Researcher: A lone tryptophan sits in a loop at the binding site of this target, the Tox-MPTase4 domain-containing protein from Paenibacillus durus.

The target sequence: MRVSGQVRLTPNGLRIMSIRDMKIYQREMSTIKTKVIFDKKGNILPENAAGGFDPETGVIVLRADASYLSAVHESYHLKQYNLLGKEEYLKLSKAEREEFVYNEIMKNKHLFNAAEIYEAQRYIFKVRNGAWPLSDWKGY

The starting 64-residue minibinder: QESDDDLISNGDPNLSPEDRALIEKLAESFLKGKNKDVPIIFGPKPGMSIEEHDRYVDEYEAKQ

Structure prediction before any mutation:
């Protein structure tokens, strides 16, 4: 008997995509001509990377057990890429790209649980400050 | 009930030649560090503590 319908979580509460979620995501990106590749062998992404967006090819790569947050994160990089075009996107710094993604997540907070918002805030804190926040940090 | 047969992945033995070439190119970008400005997001795996995750990210970024 299979266990139905349960959402798997990372240790810090990020929703892990089901196979159904992955298929839906891949199909959604296909409608805007974006290929998504799942790195099942662990030989595209660095170890422990959850995902990436390659601006040279316009392709999103996700870890096979990727969180919903990481998939949306990469789709917001794609959004900026599509708004600016490849040439202008490539002129942005890493920090500028990550600020855009953070702003998109925060505009769409209703799509995320509290742990996911906190993780997005931890990440942008690291981008801004060069270090992770202390473990007792409450977020912005 | 849910099968991953339809997912495009590097684990698919029936990948087109075009997809195989793309996967190799992506590995050059992400894994081999040829384009250090490529956006990569990290996230803890099942069973990985946040402390382990944060240390790995710091170590990865120090090598870039």
């Amino acid at each position: 008997m299979r266990v139905s319908g349960q959402v798997r979580l990372t240790p810090n509460g990020l929703r892990i995509m089901s196979i159904r979620d992955m298929k839906i995501y891949q199909r959604e990106m296909s409608t805007i001509k974006t290929k998504v590749i799942f790195d099942k062998k662990g030989n595209i992404l660095p170890e422990n990377a959850a995902g990436g967006f390659d601006p040279e090819t316009g392709v999103i790569v996700l870890r096979a057990d990727a969180s919903y947050l990481s998939a949306v994160h990469e789709s917001y990089h794609l959004k900026q890429y599509n708004l600016l075009g490849k040439e202008e996107y490539l002129k942005l710094s890493k920090a500028e790209r990550e600020e855009f993604v953070y702003n998109e997540i925060m505009k769409n907070k209703h799509l995320f649980n509290a742990a996911e918002i906190y993780e997005a805030q931890r990440y942008i804190f690291k981008v801004r400050n060069g270090a992770w926040p202390l473990s007792d940090w409450k977020g912005y | 009930q849910e099968s991953d047969d339809d997912l495009i992945s590097n684990g698919d033995p029936n990948l087109s030649p075009e997809d195989r070439a793309l996967i190799e190119k992506l590995a050059e970008s992400f894994l081999k560090g040829k384009n250090k400005d490529v956006p990569i997001i990290f996230g803890p795996k099942p069973g990985m503590s946040i402390e382990e995750h944060d240390r790995y990210v710091d170590e990865y970024e120090a090598k870039q």

Modeller: That is target Trp132, beside the binder's second helix. All structures and outcomes here are computed predictions, with no binding measured.

Researcher: Binder loop residues Leu7, Asp37 and Val38 touch target Phe38, Arg97 and Pro55 respectively, and second-helix Tyr56 touches target Asn48. With p.Leu7Ile, p.Asp37Asn, p.Val38Ala and p.Tyr56His, would predicted binding stay the same?

Modeller: No, it would increase, making this the current lead. Ile7 keeps its partners, while Asn37 adds a hydrogen bond to target Arg97 and touches Leu90. That may help, though no mutation is isolated.

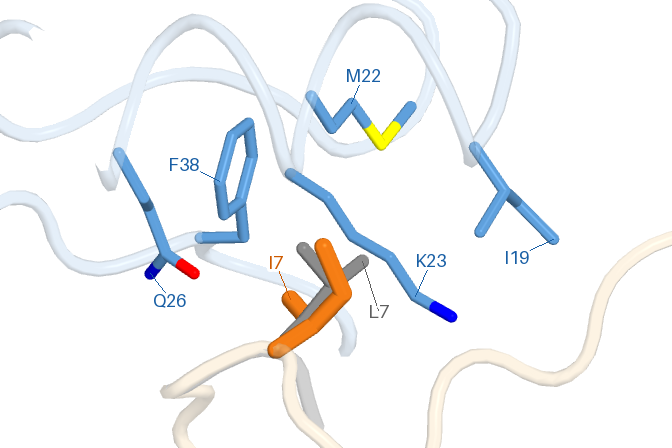
p.Leu7Ile near target Met22 and Phe38, with the old side chain gray, the new orange and target residues blue. The close-ups each come from a single predicted structure, whose polar contacts are dashed; some don't hold up in repeat predictions, and the text doesn't count them.

Researcher: Loop Ser9 touches target Phe38, strand Phe42 and Gly43 meet target Asn48 and Arg63, and helical Ile50 touches target Arg122. How is binding affected by p.Ser9Ala, p.Phe42Met, p.Gly43Asn and p.Ile50Val?

Modeller: Very negatively, in the prediction. Asn43 hydrogen-bonds to target Ser70, but Met42 leaves Asn48 and Val50 leaves Arg122, so reduced packing may contribute.

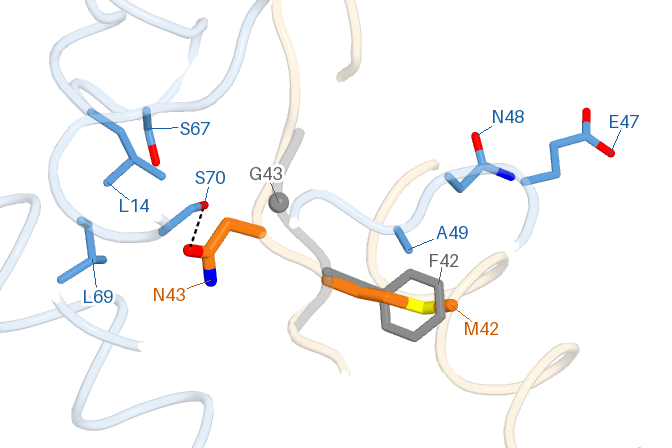
p.Gly43Asn and p.Phe42Met near target Asn48, Ala49 and Ser70.

Researcher: First-helix Leu31 touches target Asn43, while Ser9, Asn37 and Phe42 meet target Phe38, Arg97 and Asn48. Is predicted binding lower or higher after p.Ser9Gln, p.Leu31Val, p.Asn37Gln and p.Phe42Asn?

Modeller: Essentially the same, so the lead stays. Val31 retains a backbone bond to target Ile44, Gln37 still bonds to Arg97, and Asn42 bonds to target Ala49's backbone, perhaps offsetting lost packing.

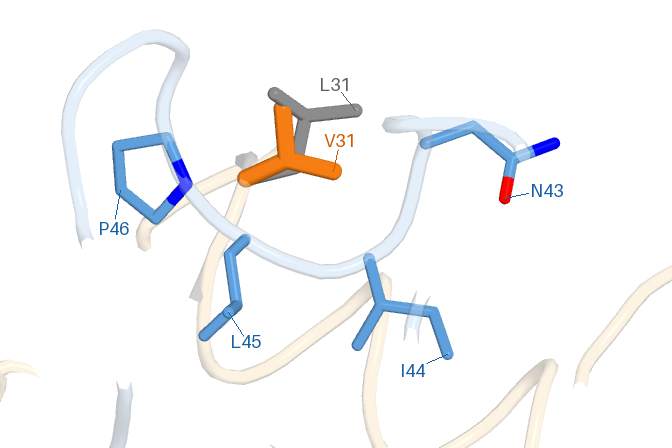
p.Leu31Val near target Ile44 and Leu45.

Researcher: First-helix Leu26 rests against target Asp54, Val59 and Val61, loop Lys36 grazes target Arg97, and second-helix Glu61 pairs with target Lys94 and Lys126. How would p.Leu26Tyr, p.Lys36Met and p.Glu61Asp fare?

Modeller: Likely far worse than the current lead. Tyr26 gains hydrogen bonds but leaves Val61, Met36 has no stable partner, and the shorter Asp61 misses Lys94. Disturbed hydrophobic packing and the missing salt bridge could both matter.

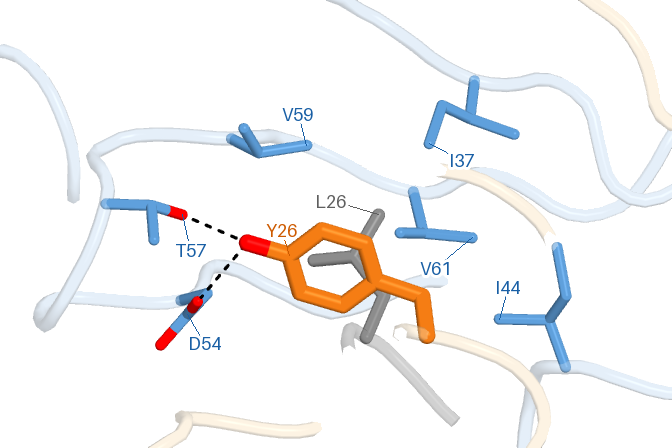
p.Leu26Tyr near target Asp54, Thr57 and Val61.

Researcher: Besides Leu26 on those valines, loop Pro44 touches target Thr10, and the binder's helical Asp54 pairs with target Arg122. Would p.Leu26Phe, p.Pro44Ile and p.Asp54Ser be expected to raise or lower binding?

Modeller: Lower it sharply, most likely. Phe26 keeps leucine's partners and Ile44 shifts to target Asn12. Ser54 replaces the salt bridge with a neutral hydrogen bond, plausibly a poorer match for arginine.

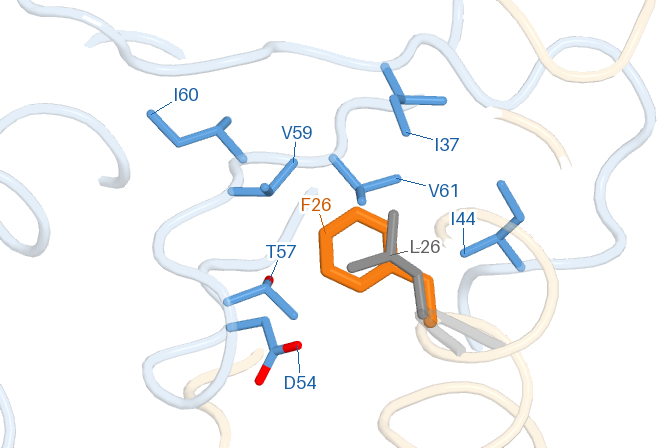
p.Leu26Phe near target Ile37, Val59 and Val61.

Researcher: Strand Ile40 lies against target Pro46, while loop Glu2 and Ser49 just brush target Ile19 and Pro11. With p.Glu2His, p.Ile40Leu and p.Ser49Glu, would modelled binding stay the same?

Modeller: Yes, roughly, and the lead is unchanged. Leu40 preserves the hydrophobic contact, which probably suffices. Glu49 settles against Pro11, and His2 finds no lasting partner.

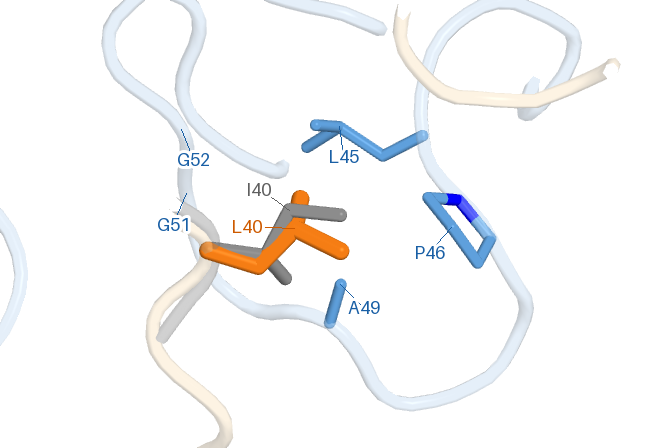
p.Ile40Leu near target Pro46.

Researcher: How is binding affected by p.Glu2Asp and p.Leu26Ile, at the glancing contact with target Ile19 and on the target's valines?

Modeller: Negatively, by prediction. Asp2 has no stable contact, and Ile26 loses target Val61. Since Glu2 hardly engages, isoleucine's different branching seems the likelier cause.

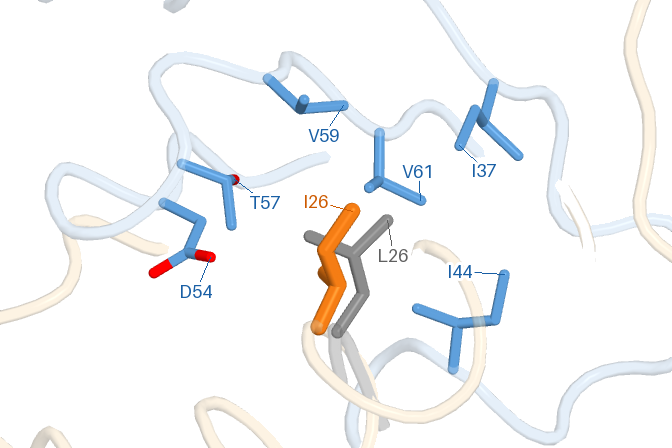
p.Leu26Ile near target Val59 and Val61.

Researcher: Strand Ile41 nestles among target His73, Glu74 and Tyr123. On the helices, Lys25 touches target Thr57, and Asp58 and Glu61 pair with target Lys126. Is predicted binding lower or higher after p.Lys25His, p.Ile41Phe, p.Asp58Asn and p.Glu61Ala?

Modeller: Lower. His25 bonds to target Asp54, and Phe41 keeps its backbone pairing but leaves Glu74. Neutralising both acids removes their salt bridges, a plausible cost.

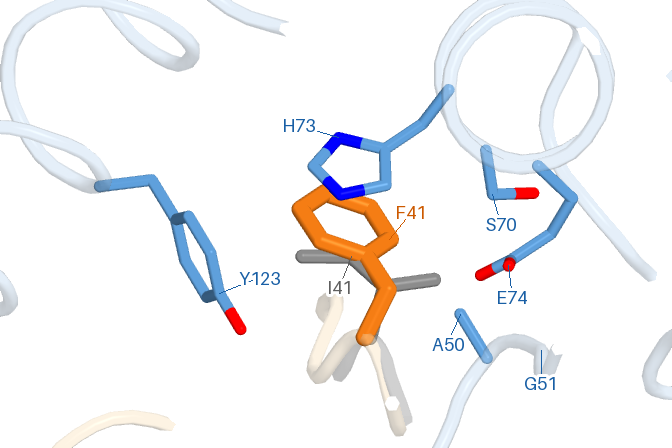
p.Ile41Phe near target His73, Glu74 and Tyr123.

Researcher: Loop Lys45 hydrogen-bonds to target Asn48, while binder Lys25, Ile41 and Asp54 meet target Thr57, His73 and Arg122. How would p.Lys25Met, p.Ile41Phe, p.Lys45Arg and p.Asp54Ile fare?

Modeller: Likely worse than the current lead. Arg45 pairs with target Asp65 but approaches the positive Arg63. Phe41 moves out of the pocket, and Ile54 cannot form a salt bridge. Any of these could hurt.

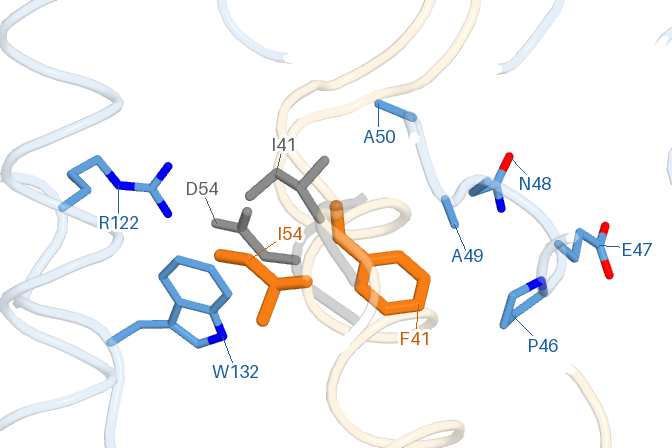
p.Ile41Phe and p.Asp54Ile near target Asn48, Arg122 and Trp132, with the old binder overlaid on the new pose.

Researcher: Loop Asn10 hydrogen-bonds along target Phe38 to Lys41, and Ile41 occupies the pocket by target His73. Would p.Asn10His and p.Ile41His be expected to raise or lower binding?

Modeller: Lower it greatly, most likely. His10 merely touches target Asn43, while His41 keeps its backbone pairing but is more polar. Losing asparagine's network probably matters, though the effects aren't separated.

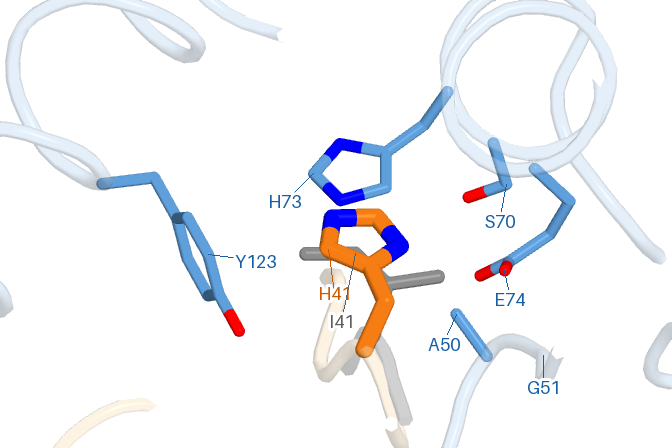
p.Ile41His near target Ser70, His73 and Tyr123.

Researcher: Binder Lys45 and Asp54 engage target Asn48 and Arg122. With p.Lys45Pro and p.Asp54Asn, would predicted binding stay the same?

Modeller: No, it would fall steeply. Pro45 loses Asn48, and Asn54 hydrogen-bonds to Arg122 without charge pairing. The missing charge or a stiffened loop may be responsible.

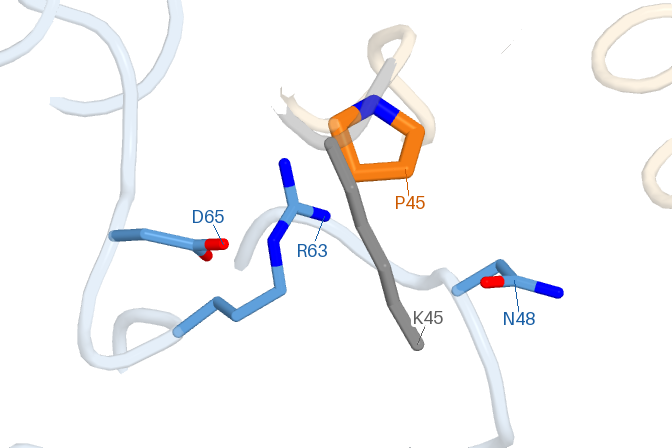
p.Lys45Pro near target Asn48 and Arg63.

Researcher: Strand Pro39 pairs with target Phe53's backbone, helical Ala27 skims target Ile44, and Leu31 and Phe42 touch target Asn43 and Asn48. How is binding affected by p.Ala27Val, p.Leu31Trp, p.Pro39Ile and p.Phe42His?

Modeller: Negatively, as modelled. Val27, Trp31 and Ile39 all add packing, while His42 nearly loses contact. The contacts don't clearly explain the decline.

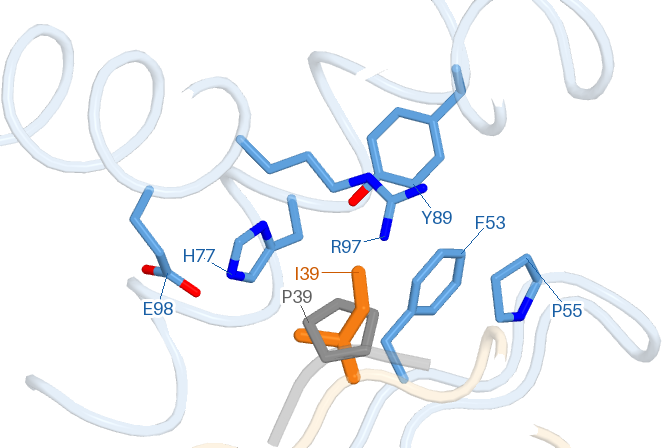
p.Pro39Ile near target Phe53, His77 and Tyr89.

Researcher: In the binder's opening loop, Ser3 lacks a stable partner and Gly11 grazes target Lys40 and Lys41. Is predicted binding lower or higher after p.Ser3Ala and p.Gly11Ser?

Modeller: Neither, really, so the lead stays. Ser11 rests against both lysines, apparently adding little.

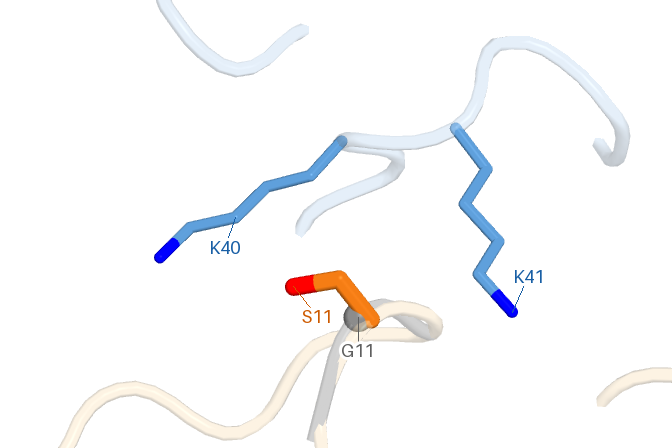
p.Gly11Ser near target Lys40 and Lys41.

Researcher: Binder Pro39, Ile40 and Glu61 meet target Phe53, Pro46 and Lys94. How would a variant with p.Pro39Lys, p.Ile40Trp and p.Glu61Arg fare?

Modeller: Likely far worse than the current lead. Lys39 loses the backbone pairing, Trp40 shifts to target Ala49, and Arg61 faces Lys94. Added positive charge probably suits this basic surface poorly.

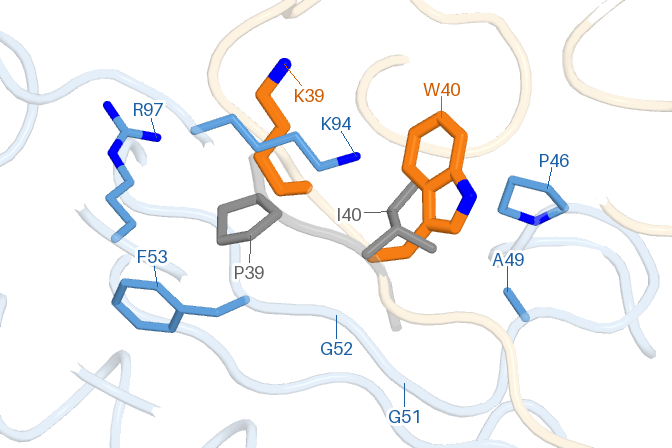
p.Pro39Lys and p.Ile40Trp near target Ala49, Phe53 and Lys94.

Researcher: Binder Asn37, Pro39 and His56 touch target Arg97, Phe53 and Asn48. Would p.Asn37Asp, p.Pro39Ser and p.His56Tyr be expected to raise or lower binding?

Modeller: Raise it, most likely, and this becomes the current lead. Asp37 forms a salt bridge with Arg97, Ser39 keeps the backbone pairing and hydrogen-bonds to target Glu74, and Tyr56 bonds to target Glu47's backbone. These polar matches may share the credit.

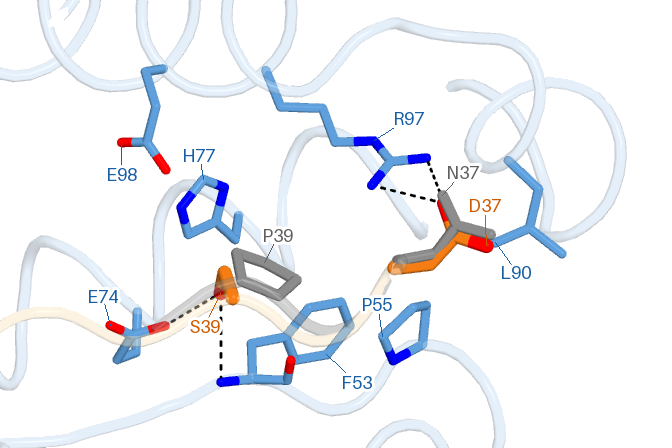
p.Pro39Ser and p.Asn37Asp near target Phe53, Glu74 and Arg97.

Researcher: Loop Ile8 and strand Gly43 bond through their backbones to target Phe38 and Arg63. With p.Ile8Leu and p.Gly43Glu, would predicted binding stay the same?

Modeller: No, it would increase, and both carry forward. Leu8 adds packing against target Lys35 and Ile37. Glu43 forms a salt bridge with Arg63 and hydrogen-bonds to target Ser67 and Ser70. Its charge and reach may supply what asparagine lacked, though Leu8 could also contribute.

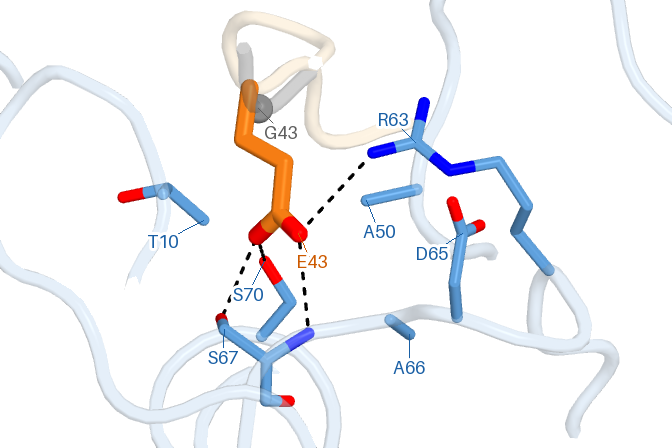
p.Gly43Glu near target Arg63, Ser67 and Ser70.

Researcher: Which design is best overall?

Modeller: That variant, predicted to bind far better than the start. It carries p.Leu7Ile, p.Ile8Leu, p.Val38Ala, p.Pro39Ser and p.Gly43Glu, with Asp37 and Tyr56 restored.

Its sequence: QESDDDILSNGDPNLSPEDRALIEKLAESFLKGKNKDASIIFEPKPGMSIEEHDRYVDEYEAKQ

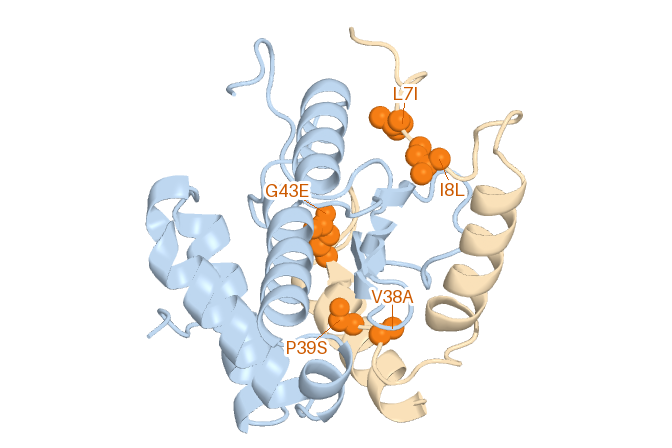
The final complex, target pale blue and binder pale orange, with side chains differing from the start as orange spheres.

Researcher: What does this target want from a binder?

Modeller: The predictions favor a strand paired with the target's backbone, carrying small polar Ser39, aliphatic residues at 40 and 41, and acidic Glu43. They favor Asn10 for its hydrogen bonds, hydrophobic residues at 7 and 8, and Leu26 beside the unvaried Phe30 against target Val61. Binder acids at 37, 54, 58 and 61 complement target Arg97, Arg122, Lys126 and Lys94, with 54 and 58 also meeting target Trp132.

Because mutations come in groups, each preference is an inference. Still, the predictions argue against replacing binder Asn10 or Leu26, putting rings at 41 or bulk at 39, and neutralising or reversing those second-helix acids.